Scientist: The target is a putative bacterial inner membrane protein: MTTPCFRYQWDAAKALANRRKHGVSFDVAVGVFRDPLALTIADPAHSETEERWITLGVVPETGLLVVVHTWAEWSENEIDVRMISARRASRREQRDYEGGDL

The starting antibody Fv, with heavy (HC) and light (LC) chains each numbered sequentially, is: VH: QVQLVQSGAEVKKPGASVKVSCKASGYTFTDYNVNWMRQAPGQGLEWMGWIIPSSGGTTYADKFQGRVTFTLDTSISTAYMELSRLRSDDTAVYYCARFNSDPDGYYYLDIWGQGTLVTVSS VL: DVVMTQSPLSLPVTLGQPASISCRSSQSSPYPWQRNNLHWYLQKPGQSPQLLIYEVSNRFSGVPDRFSGSGSGTDFTLKISRVEAEDVGVYYCMQIINRRFTFGQGTKLEIK

In silico complex, binder last:
């Protein structure tokens, strides 16, 4: 069995700030990585010290979310994901998701 | 019980169009994407695209872009596939199937219609 | 475009013997959370396809434990530990990559 093992982590202060600002907990937002129709793009201009990614995906019972995160594979099938921010998608982002374009 | 029931077999001439219906029952129609596949006689399955019932959003496989249209009538929980400018190699059984989006994260084509034979012959 | 290649295309098997079907994808997602969207379907004679295995290795409800799936990246395998008469039909792998659903060509399993 070669199923990937995912570890999700985040800064607690950032998670609290994100919940206050956007009403979204990171515990719920990690569900975007279960959406096989999720859209992911790199943001190479976002950080000089780390590579960040934006993933747009549906979380059941919550809806379409936009998640900024990092990821790294540090051994075969062991994936670390660090959550940076999460918010609900805009109407434009919803249409982008339905059309398959970002 | 959860099921998808498709319209009956059709015989068409080249150049015509066909519209196949797929009626859902036993679940909330707007919660699940509907996918369309076809299978020519003696051949494998071929994906044609999907439609999102909650919004009407569509994706078409490149091969069918410009010839196929997916539509809905949510008041009767029914999806439609229309294929235009038919030719003999469009002869196939056409299937609808729902794409499961379970809260437990299972995403697959779990319920299939019985299939609709479309025969295109002069 | 993604191409799914199954091997063999025809699989005659003696009852009670094992069977193995290979599926190879021309692409793999660069993102780990999108690499395991591979599923296996069985189409029994005269029937619609039915789901056997989802997400590489998980048996769907009601599927006997003689069916197992494995693989990663671009190479995937379906195994039947002991073939029974009811296993006759055409087996398809299907993968979701870039929001496109791609089926393999199918493997016809027959009892010899």
């Amino acid at each position: 069995m070669t199923t990937p093992c995912f570890r999700y982590q985040w800064d607690a202060a950032k998670a609290l700030a994100n919940r206050r600002k956007h009403g979204v907990s990171f515990d719920v937002a990690v569900g975007v990585f279960r959406d096989p129709l999720a859209l992911t793009i790199a943001d190479p201009a976002h950080s000089e010290t780390e590579e960040r990614w934006i993933t747009l995906g549906v979380v059941p019972e919550t809806g379409l979310l936009v998640v900024v995160h990092t990821w790294a594979e540090w051994s075969e099938n062991e994936i670390d994901v660090r959550m940076i921010s999460a918010r609900r998608a805009s109407r434009r982002e919803q249409r982008d998701y339905e059309g398959g374009d970002l | 019980q959860v099921q998808l029931v498709q319209s009956g077999a059709e015989v068409k001439k080249p150049g015509a169009s066909v519209k196949v219906s797929c009626k859902a029952s036993g679940y909330t129609f707007t919660d699940y994407n509907v996918n369309w596949m076809r299978q020519a006689p003696g051949q494998g399955l071929e994906w044609m695209g999907w439609i999102i019932p909650s919004s009407g959003g569509t994706t078409y496989a490149d091969k069918f872009q410009g010839r196929v249209t997916f539509t809905l009538d949510t008041s009767i929980s029914t999806a439609y596939m229309e294929l235009s400018r038919l030719r003999s190699d469009d002869t196939a059984v056409y299937y609808c199937a729902r794409f499961n989006s379970d809260p437990d994260g299972y995403y697959y084509l779990d319920i299939w219609g019985q299939g609709t034979l479309v025969t295109v012959s002069s | 475009d993604v191409v799914m290649t199954q091997s063999p295309l025809s699989l005659p098997v003696t009852l009670g013997q094992p069977a193995s079907i290979s599926c190879r994808s021309s692409q793999s997602s660069p993102y780990p959370w999108q690499r395991n969207n591979l599923h296996w379907y069985l189409q029994k004679p005269g029937q619609s396809p039915q789901l056997l295995i989802y997400e590489v290795s998980n048996r769907f409800s009601g599927v006997p434990d003689r069916f197992s799936g494995s693989g990663s990246g671009t190479d995937f395998t379906l195994k039947i530990s002991r073939v029974e008469a009811e296993d006759v039909g055409v087996y398809y792998c299907m993968q979701i990559i870039n929001r496109r659903f791609t089926f393999g060509q199918g493997t016809k399993l027959e009892i010899k």

Colleague: All structures and outcomes here are computed predictions rather than measurements.

Scientist: What do LC S29N, Y31L, W33F and N37H do in round one?

Colleague: In this CDR-L1 loop, Y31 rests on target T40 and W53, W33 on target F6, F33, T40, H69 and W71, and N37 on target P36. S29 has no steady partner. Computed binding drops sharply, and no reliable pose emerges. Shrinking two aromatics may cost packing, but no substitution is isolated.

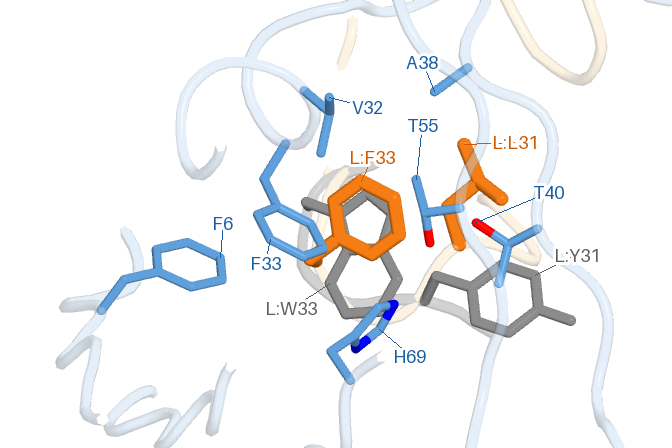
LC W33F and Y31L overlaid on the earlier pose near target F33 and T40, with old side chains gray, new ones orange and target residues blue. Here and below, any dashes link polar atoms that lie close in one sampled model; the text follows the consensus of the predictions, so the two can differ.

Scientist: And HC Y107W with LC Y31N?

Colleague: HC Y107, in CDR-H3, lies against target R34, D35 and P36, and LC Y31 against target T40 and W53. The pair ranks far lower. Without a dependable pose, contacts cannot say which is responsible.

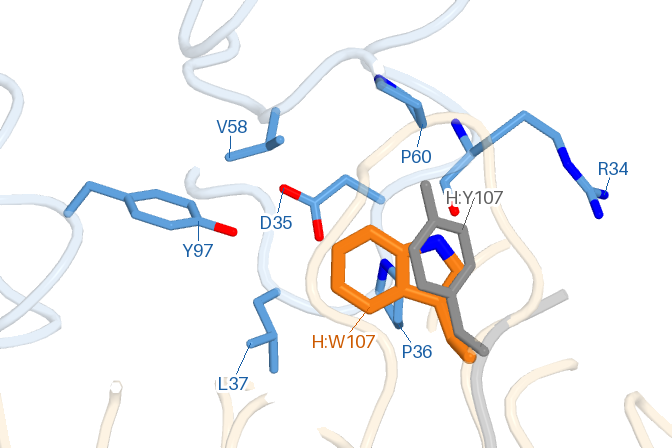
HC Y107W overlaid on the earlier pose near target R34, D35 and P36.

Scientist: What about HC Y106I with LC N36Q?

Colleague: HC Y106 grazes target R34, and LC N36 meets target P4. The pair is predicted to be beneficial and enters the working design. HC I106 has no steady contact and LC Q36 still meets P4, so the contacts leave the gain unexplained.

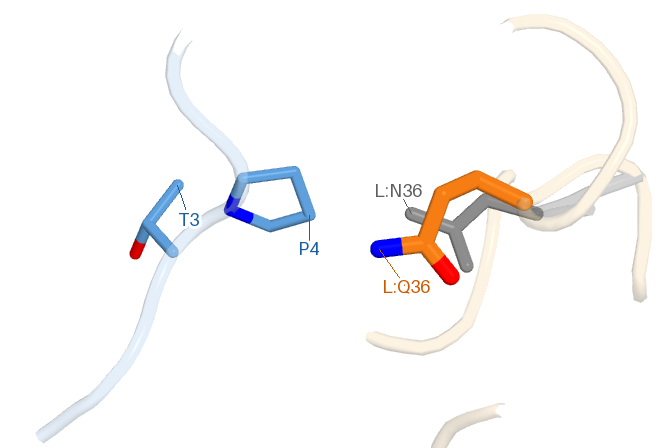
LC N36Q beside target T3 and P4.

Scientist: What does HC Y107W do alone?

Colleague: It replaces the tyrosine lying on target R34, D35 and P36. The modelled interaction gets stronger, and the substitution is kept. Tryptophan covers target P36, V58 and P60, so its larger ring probably suits this nonpolar patch. That casts suspicion on LC Y31N in round two.

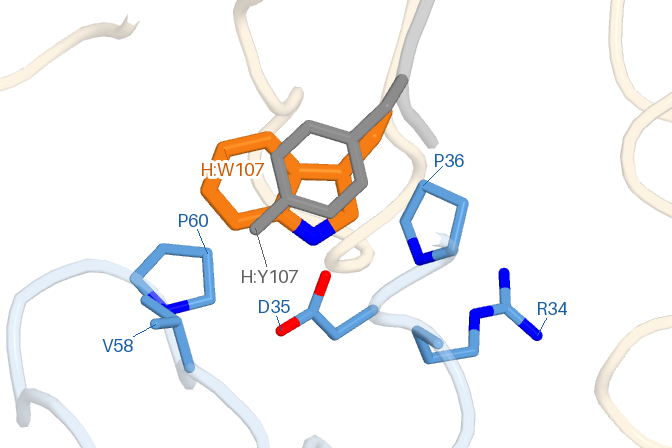
HC Y107W with target P36, V58 and P60.

Scientist: How about HC N33Y and D102S?

Colleague: HC N33, in CDR-H1, brushes target L37, while HC D102 has no regular partner. Computed binding goes up, and both carry forward. The tyrosine packs against target L37 and hydrogen-bonds to target Y97; the serine skims target P60. Better coverage of L37 is a plausible reason, though either substitution could contribute.

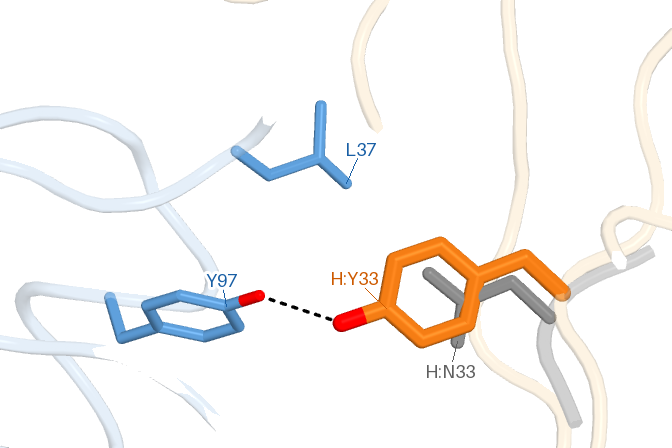
HC N33Y beside target L37 and Y97.

Scientist: What follows from HC W107Y with LC P30W, Y31M and R99V?

Colleague: HC W107 now sits on target D35, P36 and V58. LC P30 grazes target W71, and LC Y31 contacts target T40 and W53. LC R99, in CDR-L3, hydrogen-bonds to the target backbone at L37 and Y97 and packs against L37, L39 and G100. The set is predicted to be strongly deleterious. No pose is trustworthy, perhaps because several contact points change together.

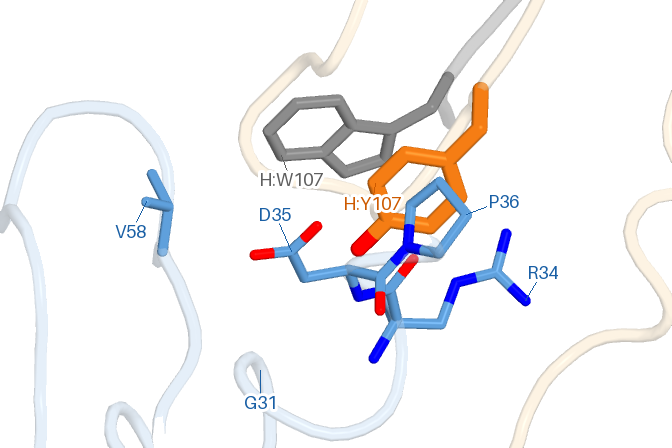
HC W107Y overlaid on the earlier pose near target D35, P36 and V58.

Scientist: And LC W33L by itself?

Colleague: That tryptophan nestles among target F6, F33, T40, H69 and W71. The modelled interaction gets much weaker. Leucine reaches target F6, F33 and R34, while neighbouring LC Y31 loses target W53 and a hydrogen bond to the T40 backbone. This aromatic pocket seems to need a broad ring that leucine cannot supply.

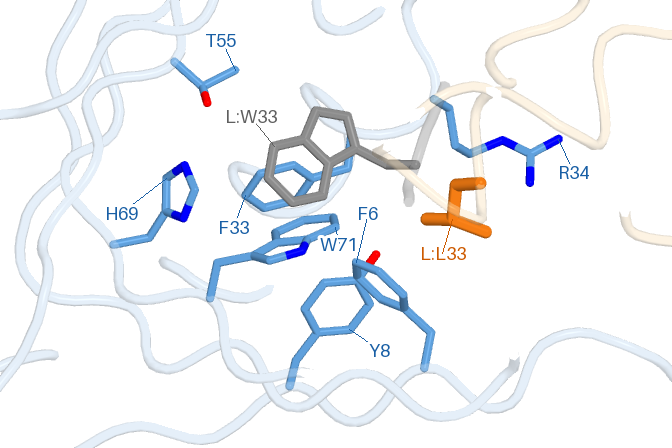
LC W33L among target F6, F33, H69 and W71.

Scientist: What about HC F99M with LC R99N?

Colleague: HC F99 presses on target P36 and L37, and LC R99 bonds to the target backbone at L37 and Y97. This variant ranks far lower and has no reliable pose. Asparagine may be too short to bridge those backbone groups, although losing the phenyl ring could also matter.

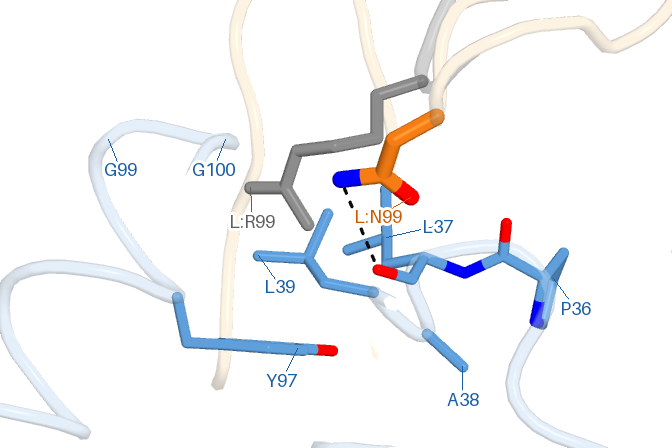
LC R99N near target L37, L39 and Y97.

Scientist: How do HC S102R and LC E55V fare?

Colleague: HC S102 lightly touches target P60, and LC E55, in CDR-L2, forms a salt bridge with target R34. Together they are predicted to be very harmful, and the pose is uncertain. Removing an acid while adding a positive charge plausibly makes the surface less suitable for R34.

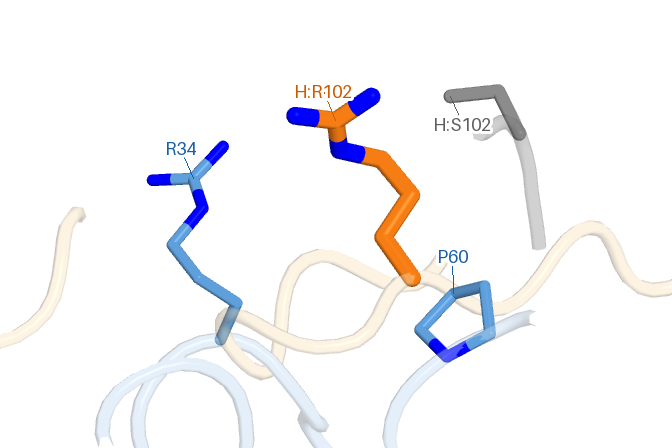
HC S102R overlaid on the earlier pose near target R34 and P60.

Scientist: And LC Y31L with R99K?

Colleague: The tyrosine packs against target T40 and W53 and bonds to the T40 backbone; the arginine bridges the target backbone at L37 and Y97. Computed binding goes down steeply. Leucine touches target T40 and W71, losing W53 and the hydrogen bond. Lysine keeps the packing and the Y97 bond but loses the L37 bond. Charge alone may not replace arginine's forked head, though the leucine could equally explain the drop.

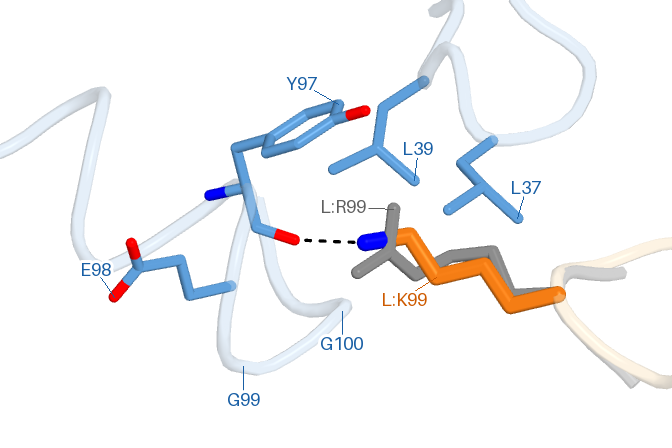
LC R99K with target L37, L39, Y97 and G100.

Scientist: What happens with HC G105Y and LC R35L?

Colleague: The backbone of HC G105 bonds to target R34, and LC R35 just reaches target E73. The pair ranks lower. Tyrosine keeps that bond and adds packing on target R34, V59 and P60. Leucine meets target F6 and R34 and bonds backbone to backbone with F33. However, LC P32 and W33 both lose target F6, so the new contacts may come at their neighbours' expense.

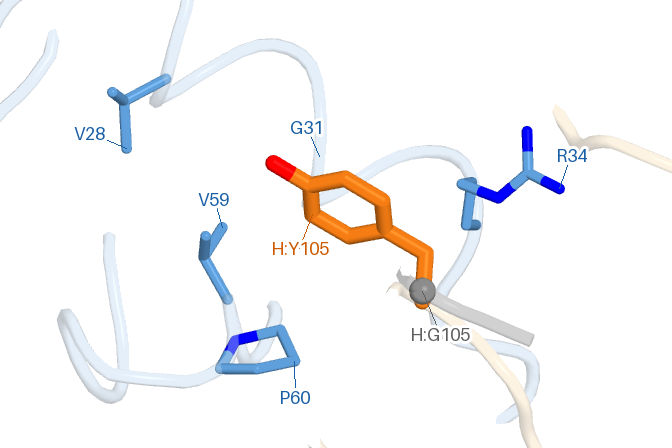
HC G105Y beside target R34, V59 and P60.

Scientist: What about HC P103E with LC Y31L, R35P and N98D?

Colleague: HC P103 skims target P60 and E61. LC Y31 holds target T40 and W53, LC R35 grazes target E73, and LC N98 has no steady partner. The modelled interaction gets weaker. Neither new acid finds a lasting contact, proline meets target F6, and leucine retains only the T40 packing. Losing the tyrosine is again a possible cause.

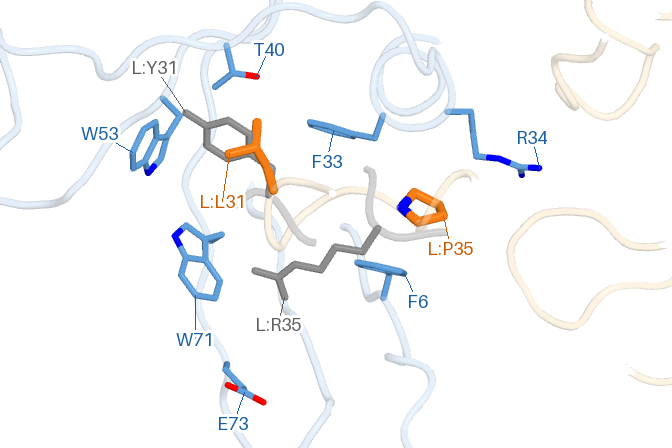
LC Y31L and R35P near target F6, T40 and W53.

Scientist: And HC I106G with LC R35P, Q36D and N37H?

Colleague: HC I106 brushes target R34, and LC R35 target E73. LC Q36 and N37 rest on target P4 and P36, respectively. The set is predicted to be helpful, and all four join the working design. Glycine and aspartate make no steady contact, proline grazes target F6 and F33, and histidine keeps P36. LC W33 trades target F6 for W53, and LC framework residue S72 bonds to the target T2 backbone. CDR-L1 may settle more favorably, but no single substitution earns the credit.

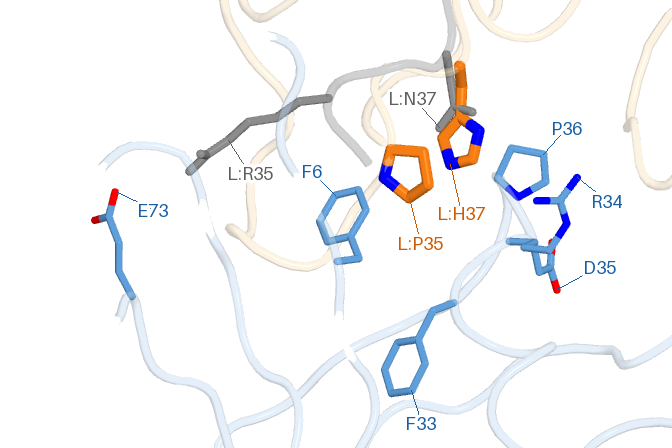
LC N37H and R35P with target F6, F33 and P36.

Scientist: How about HC Y33E and S101G with LC W33R and R99H?

Colleague: HC Y33 covers target L37, and HC S101 target P60. LC W33 fills the aromatic pocket, and LC R99 bridges target L37 and Y97. Computed binding falls a long way, with no credible pose. Putting charges against largely nonpolar surfaces probably contributes.

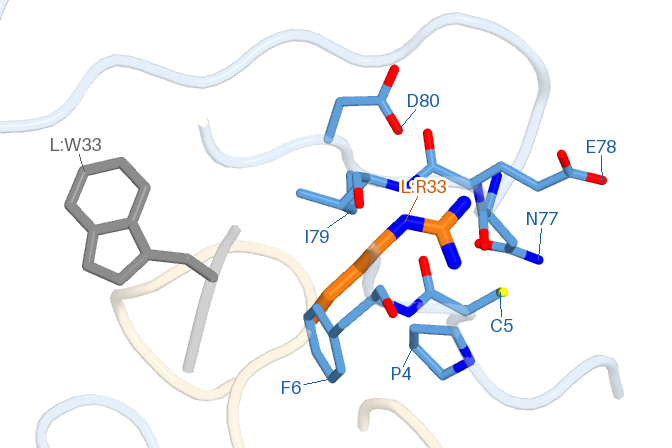
LC W33R overlaid on the earlier pose near target F6 and I79.

Scientist: What does HC I52F do alongside LC W33L?

Colleague: HC I52, in CDR-H2, lies against target E98, and LC W33 against target F33, T40, W53, H69 and W71. The variant ranks much lower. Phenylalanine keeps E98 and leucine meets target F6, F33, W71 and V81, but the pose shifts, taking HC W50 off target L37 and HC W107 off target V58. Given round seven, the leucine is the likelier cause.

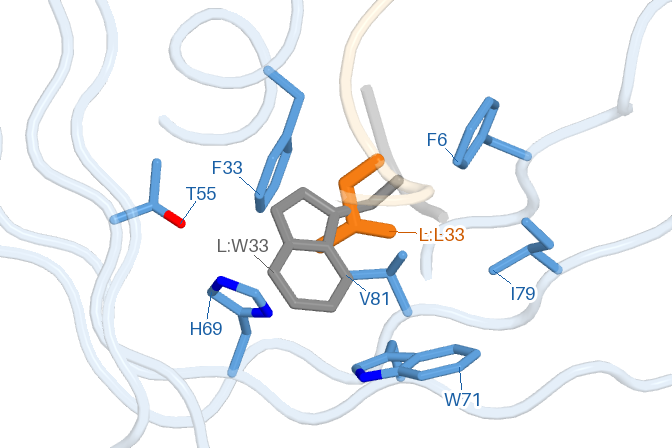
LC W33L among target F6, F33, W71 and V81.

Scientist: And HC G105F and W107V with LC Y31T and R99F?

Colleague: HC G105 now only brushes target R34, and HC W107 covers target D35, P36 and V58. LC Y31 meets target T40 and W53, and LC R99 bonds to target L37 and Y97. This round is predicted to be highly deleterious, leaving no dependable pose. Losing two aromatic contacts and arginine's hydrogen-bond donors is a likely reason.

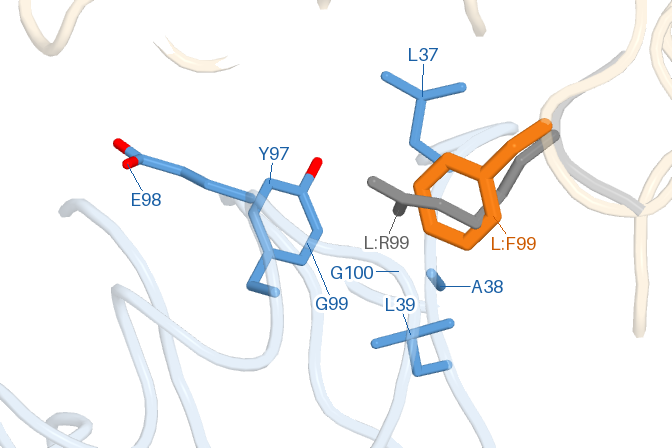
LC R99F overlaid on the earlier pose near target L37, L39 and Y97.

Scientist: Which design ranks highest overall?

Colleague: The working design from round thirteen, which ranks far above the start and has a confidently predicted interface. Relative to the start, it carries HC N33Y, D102S, Y106G and Y107W, and LC R35P, N36D and N37H: VH: QVQLVQSGAEVKKPGASVKVSCKASGYTFTDYYVNWMRQAPGQGLEWMGWIIPSSGGTTYADKFQGRVTFTLDTSISTAYMELSRLRSDDTAVYYCARFNSSPDGGWYLDIWGQGTLVTVSS VL: DVVMTQSPLSLPVTLGQPASISCRSSQSSPYPWQPDHLHWYLQKPGQSPQLLIYEVSNRFSGVPDRFSGSGSGTDFTLKISRVEAEDVGVYYCMQIINRRFTFGQGTKLEIK

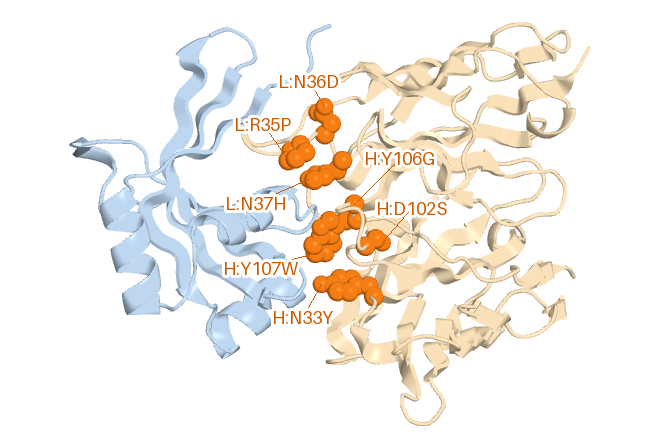
The whole final complex, target pale blue and binder pale orange, with side chains that differ from the start as orange spheres.

Scientist: What does this target want from a binder?

Colleague: The predictions favor large aromatics on two patches. In CDR-L1, LC W33 fills the pocket around target F33, H69 and W71, with LC Y31 on target T40 and W53. Nearby, HC W107 covers target P36 and V58, while HC Y33, W50 and F99 surround target L37. Only the two tryptophans at LC 33 and HC 107 are supported by single substitutions.

They also favor arginine at LC 99, donating hydrogen bonds to the target backbone at L37 and Y97. Every variant replacing LC Y31 or R99 ranks lower, though always with other substitutions present. HC 106 and LC 35 to 37 appear more open to change. The predictions argue against shrinking the contact aromatics, replacing them with charged residues, or adding contacts that displace existing packing.